The binder covers a patch of strands and adjoining loops on dynein light chain from Euplotes crassus, a surface that mixes hydrophobic side chains, polar groups and exposed backbone. All structures and binding effects here are computed, not measured.

Target: MTKYSINIIDMDSDLQDKCKAIIIDAFDKHLDEKNIADDIRKKIQKEHEPSWNCIVGKHFGAHVVHQTNCYLFCSYGELSILLWKSG

Starting minibinder: MKYLVSEEGPAQVEVDKDGRHHLLAFANPKEMSREELKELVRSVAEQNGINLTDEEIDEIVDALQ

Modelled complex:
Amino acid sequence: MTKYSINIIDMDSDLQDKCKAIIIDAFDKHLDEKNIADDIRKKIQKEHEPSWNCIVGKHFGAHVVHQTNCYLFCSYGELSILLWKSG
Amino acid sequence: MKYLVSEEGPAQVEVDKDGRHHLLAFANPKEMSREELKELVRSVAEQNGINLTDEEIDEIVDALQ
């Protein structure tokens, strides 16, 4: 039984697996949505070229311009995570 | 306008305006009141220079809820 689910995605399976692990770990370590988002963004940028963006929250909106195969919109419990690489 | 709306959370809207293609992503729009969502849609558009009419904003809100 997992809290993690993918809702909308344009991402290779290898990167998807890495992002899932990073996201779950961030939620284990932090309670604050901003700290969770920062942790996710910093960890993905360590292994992949910048510039990555991450928003974590219950309700939000964003204008997205993303590179192909670099977009993930997922849920962890009641929170949504939007993660994308901009050009 | 093109919509991808899920029952459980994220939704996105693709809008072509003034020769530009825009992707707008919204978390859990169905959990928000119509007025809260309308203001959120307007705010995202304004912050990004997307000139949406009140009619277009209403269409987006209707599709997201």

The binder's third strand pairs with target F60, A62 and V64 through backbone hydrogen bonds. Its first two strands meet target N7 and I8, and its first helix lies over target F60 to H63. Each round mutates the baseline, the best design so far.

## Round 1: positions 25 and 26

For the variant with A to L at position 25 and F to Q at position 26, binding probably deteriorates sharply. In the baseline's third strand, A25 touches target F73 and L82, and F26 covers target G61. The variant cannot be placed reliably. Leucine may crowd the interface, or glutamine may be a poor substitute for the ring.

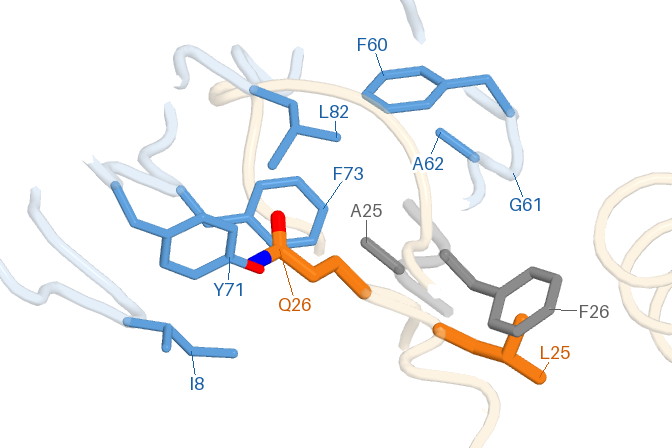
A to L at position 25 and F to Q at position 26, overlaid on the earlier pose, with old side chains gray, new ones orange and target residues, including G61, F73 and L82, blue. These views use one predicted model apiece and draw its polar contacts as dashes; the text follows the consensus of the predictions, so the two can differ.

## Round 2: positions 4, 5 and 25

Together, L to Y at position 4, V to I at position 5 and A to P at position 25 make predicted binding stronger. Position 4 loses steady contact with target I8, and position 5 has none before or after. P25 keeps alanine's contacts and adds packing against target A62 and V64. The backbone bond to A62 survives, as proline can still accept one through its carbonyl. Binder L23 also reaches target Y71. All three mutations enter the baseline.

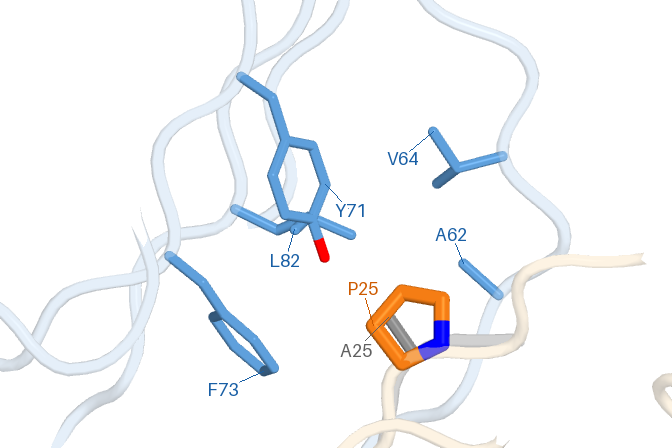
A to P at position 25, with target A62, V64, F73 and L82.

## Round 3: positions 25 and 27

The predicted effect of P to D at position 25 and A to F at position 27 is that binding gets much weaker. No dependable pose emerges. Aspartate would bury a charge among hydrophobic residues, while phenylalanine may not fit where A27 lies against target H59 and F60.

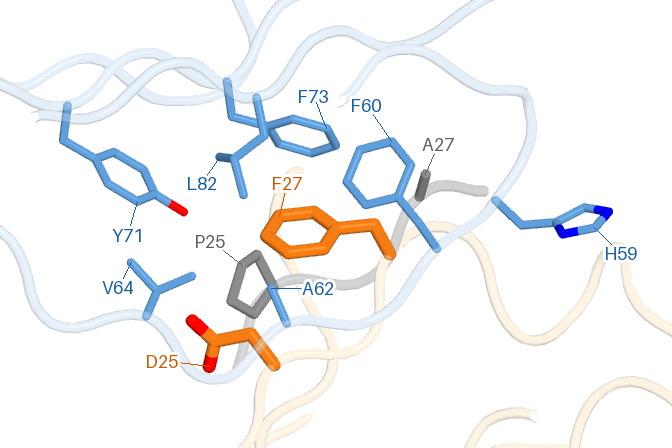
P to D at position 25 and A to F at position 27, with target H59, F60, F73 and L82.

## Round 4: position 25

Evaluated alone, P to A at position 25 is predicted to hurt binding. Alanine keeps the backbone bond and contacts with target F73 and L82, but loses the packing against A62 and V64. This reversal isolates proline's benefit, probably a fuller fit to the hydrophobic patch.

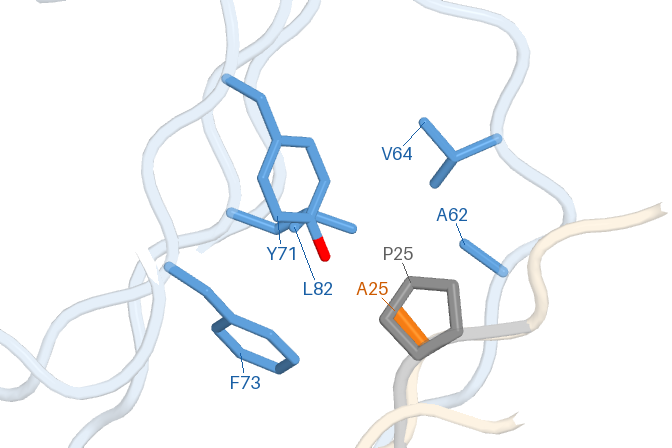
P to A at position 25, with target A62, V64, F73 and L82.

## Round 5: positions 25 and 27

P to R at position 25 and A to I at position 27 likely give a far poorer binder than the baseline. The pose becomes uncertain. A long, charged side chain seems ill suited to proline's hydrophobic site, and branched isoleucine could disturb the pairing with target F60.

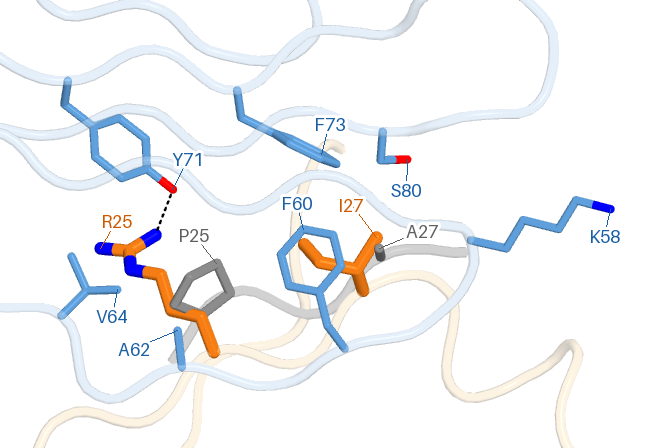
P to R at position 25 and A to I at position 27, with target F60, V64 and F73.

## Round 6: position 12

For Q to T at position 12, the computed outcome is negative for binding. This second-strand residue still touches target I8, but trades its hydrogen bond with Y71 for one with N7, perhaps because threonine is shorter. Binder Y4 and S6 gain bonds to target N7, while binder L23 loses packing against V64 and N28 loses its bond to S80.

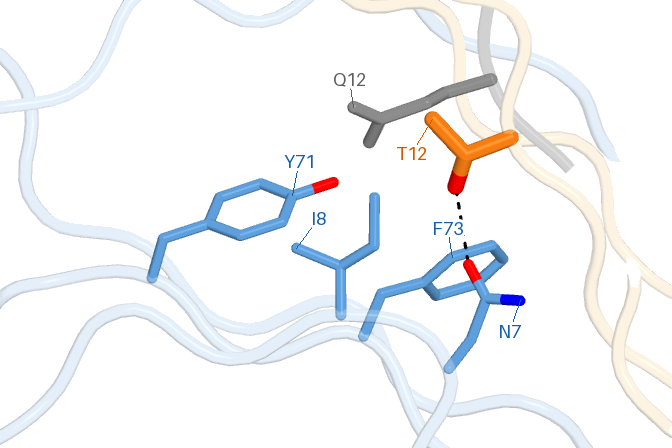
Q to T at position 12, with target N7, I8 and Y71.

## Round 7: positions 10, 23 and 31

With P to V at position 10, L to Y at position 23 and E to T at position 31, binding probably deteriorates. V10 preserves contacts with target N7 and F73. Y23 stays on target V64 but swaps Y71 for H66. T31 still hydrogen-bonds to target H59, but both it and binder A27 lose their packing there. No single mutation can be blamed.

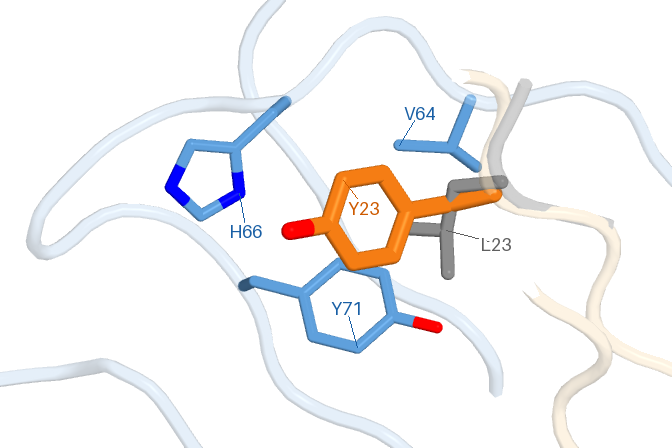
L to Y at position 23, with target V64, H66 and Y71.

## Round 8: position 40

L to M at position 40 makes predicted binding no different. This helix residue keeps its contacts with target F60 and G61 and adds H59. Either hydrophobic side chain seems adequate, and the baseline keeps leucine.

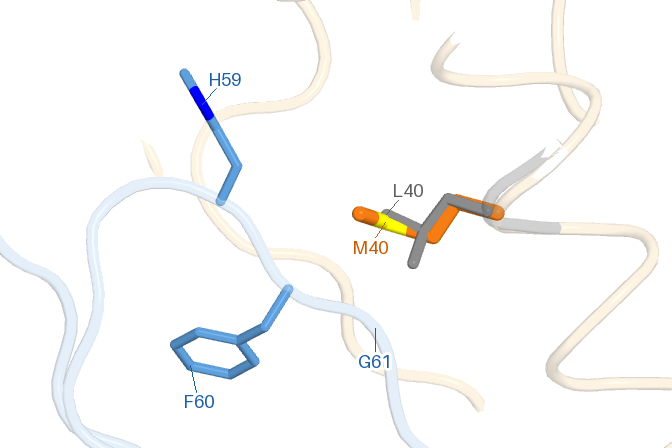
L to M at position 40, with target H59, F60 and G61.

## Round 9: positions 23 and 28

The expected effect of L to Y at position 23 and N to V at position 28 is that binding gets much weaker. No reliable pose is found. The baseline's loop residue N28 hydrogen-bonds to target S80 and the K58 backbone, which a valine side chain cannot do. Tyrosine may add to the loss.

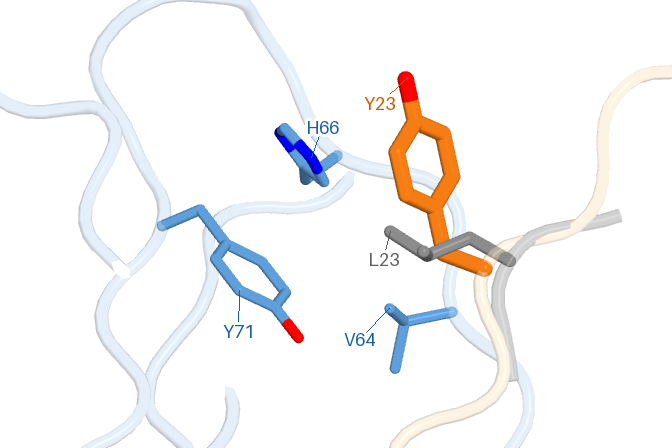
L to Y at position 23, with target V64, H66 and Y71.

## Round 10: positions 12, 28 and 50

Evaluated together, Q to S at position 12, N to S at position 28 and I to Y at position 50 are predicted to hurt binding badly. The binder's placement is unresolved. The short serines may fail to reach target Y71, K58 and S80. I50 only grazes target H63, so tyrosine's role is unclear.

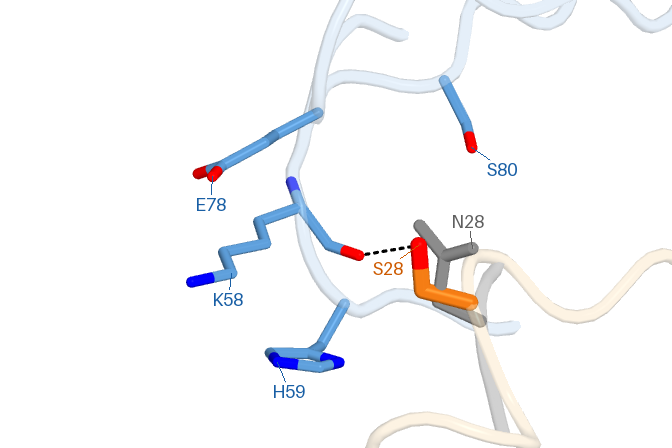
N to S at position 28, with target K58, H59, E78 and S80.

## Round 11: position 22

H to Y at position 22 likely gives a better binder than the baseline. This third-strand residue loses its hydrogen bond to target H63 but stays packed against it, and binder A27 loses contact with target H59. The larger ring may cover H63 better, though the contacts alone do not explain the gain. Y22 joins the baseline.

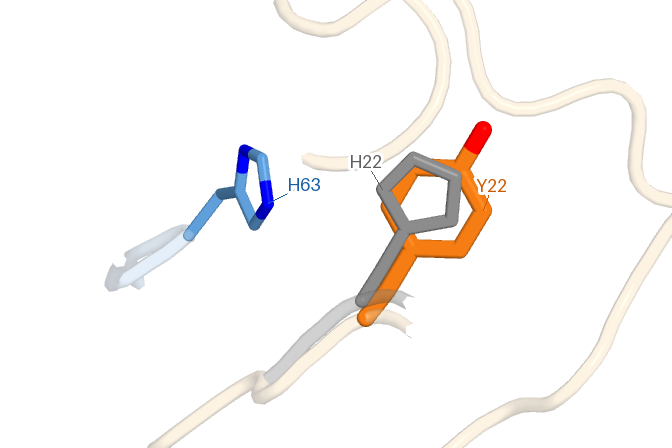
H to Y at position 22, with target H63.

## Round 12: positions 8, 11 and 31

For E to N at position 8, A to S at position 11 and E to K at position 31, the computed outcome is negative for binding. Positions 8 and 11 have at most marginal contact before and after. E31 hydrogen-bonds to and rests against target H59, whereas K31 hardly reaches it. An acid plausibly suits histidine better, and new contacts from binder S6, A27 and N28 apparently do not compensate.

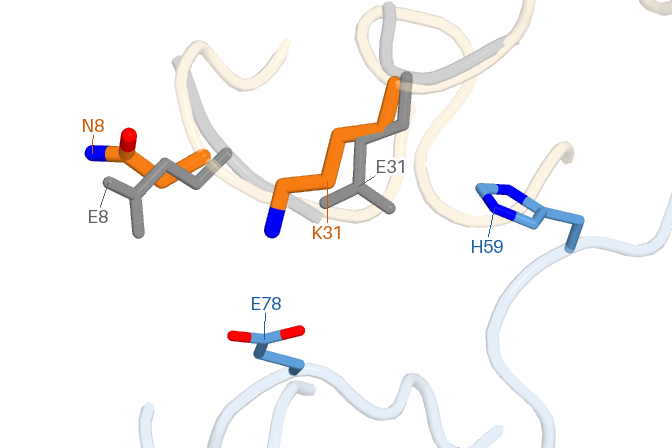
E to K at position 31 and E to N at position 8, with target H59 and E78.

## Round 13: position 12

For Q to T at position 12, now alongside Y22, binding probably deteriorates. Threonine again bonds to target N7 instead of Y71. Binder Y4, S6 and P10 also gain bonds to N7, but binder L23 loses its backbone bond to V64 and its packing against V64 and Y71. Glutamine may help hold that end of the strand in place.

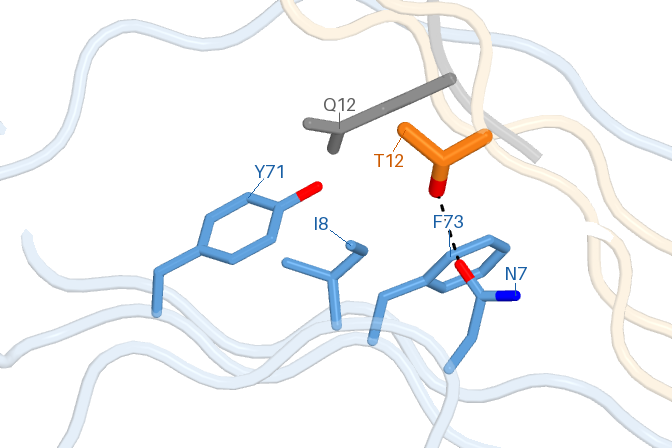
Q to T at position 12, with target N7, I8, Y71 and F73.

## Round 14: positions 31 and 44

E to S at position 31 and V to Y at position 44 make predicted binding much weaker. No trustworthy pose results. Helix residue V44 sits against target G61 and A62, where tyrosine may be too bulky, and serine may fall short of target H59.

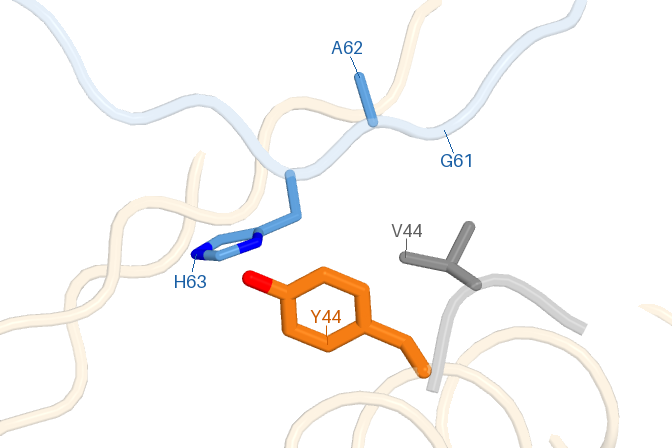
V to Y at position 44, with target G61, A62 and H63.

## Round 15: positions 11, 23 and 25

The effect of A to V at position 11, L to H at position 23 and P to D at position 25 is far weaker predicted binding. The complex cannot be modelled with confidence. A11 is peripheral, but the other two mutations put polar groups on the hydrophobic surface around target V64, a plausible cause.

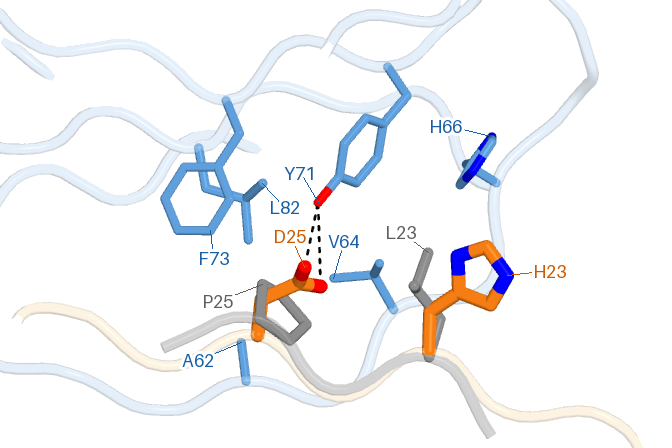
P to D at position 25 and L to H at position 23, with target V64, Y71, F73 and L82.

## Round 16: position 48

Evaluated alone, N to Q at position 48 is predicted to hurt binding severely. Both helix side chains touch and hydrogen-bond to target H63, and binder A27 even regains target H59. The contacts do not explain the drop, though the extra length may fit poorly.

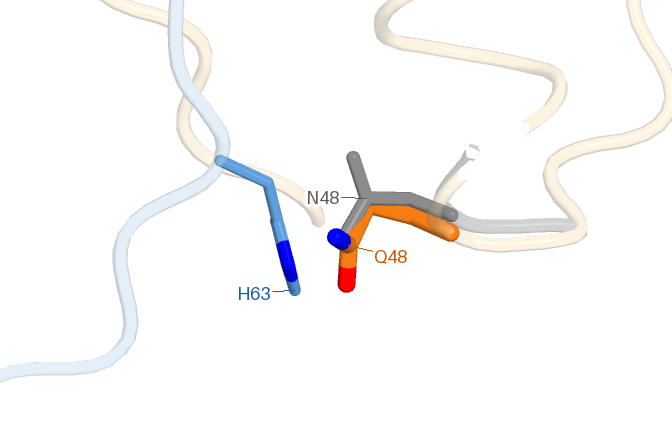
N to Q at position 48, with target H63.

## Round 17: positions 10 and 23

P to I at position 10 and L to Y at position 23 likely give a much poorer binder than the baseline. The pose is unreliable. P10 lies against target N7, F73 and C74, where isoleucine may be too large. Every variant with Y23 has fared worse, but always with other mutations present.

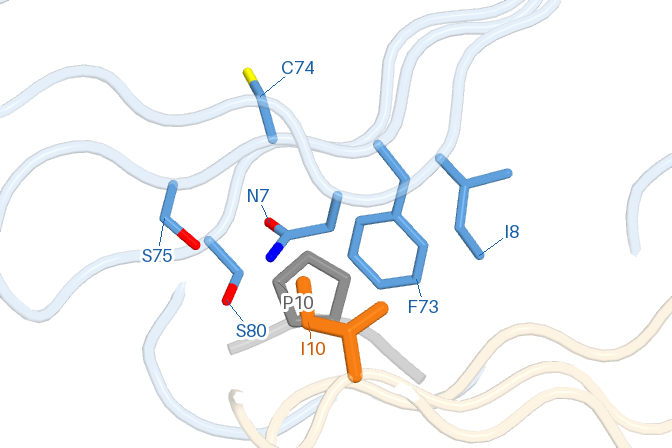
P to I at position 10, with target N7, F73 and C74.

## Round 18: positions 10 and 48

For P to N at position 10 and N to A at position 48, the computed outcome is strongly positive for binding. N10 gives up target C74 but stays against N7 and F73, and its amide suits the polar neighbors, with new hydrogen bonds to N7 and S80. Binder E8 gains bonds to target S5 and N7. A48 touches target H63 without asparagine's hydrogen bond. The credit cannot be divided, and both mutations are kept.

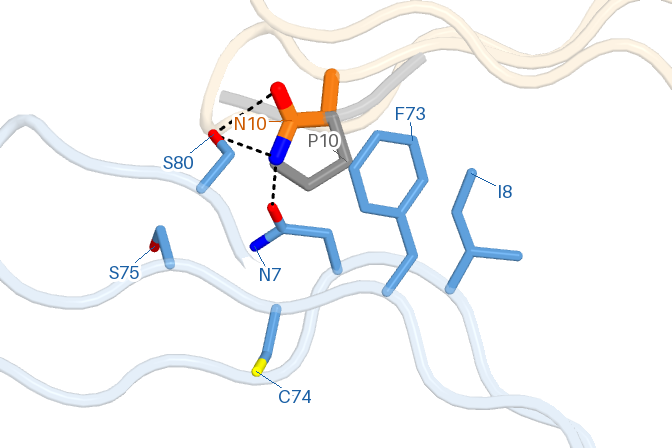
P to N at position 10, with target N7, F73 and S80.

## The resulting design

The round 18 design is the best overall, with a confidently modelled interface and far stronger predicted binding than the start. It carries Y4, I5, N10, Y22, P25 and A48.

Final sequence: MKYYISEEGNAQVEVDKDGRHYLLPFANPKEMSREELKELVRSVAEQAGINLTDEEIDEIVDALQ

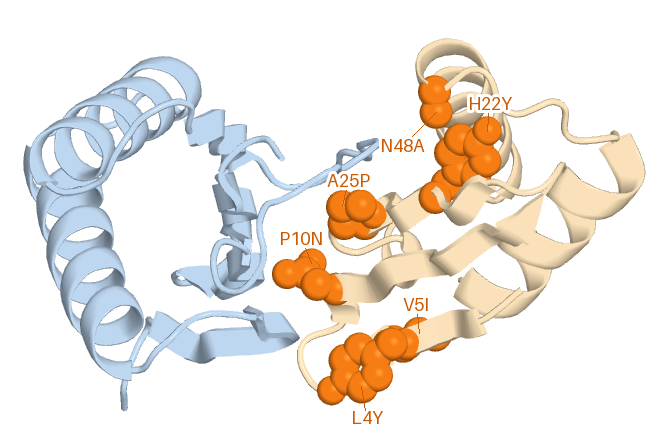
The final complex, with the target pale blue, the binder pale orange and side chains that differ from the start as orange spheres.

## What the target wants

The predictions favor a binder strand whose positions 23, 25 and 27 pair with the backbone of target V64, A62 and F60. Compact hydrophobic side chains suit it: leucine at 23, proline at 25 and alanine at 27. Tyrosine at 22 lies against target H63, while F26, V44 and leucine or methionine at 40 cover the region around target G61.

Around this core, the predictions favor polar side chains with the right reach: Q12 for target Y71, N28 for K58 and S80, and E31 for H59. N10, bonding to target N7 and S80, is favored together with a small A48 beside H63.

The clearest mutations to avoid are threonine at 12, glutamine at 48 and a return to alanine at 25. Charge at 25, bulk at 27 or 44 and replacement of L23 or N28 also look unfavorable, though they appear only in combinations. Extra contacts alone do not ensure better predicted binding, especially when the strand pairing loosens.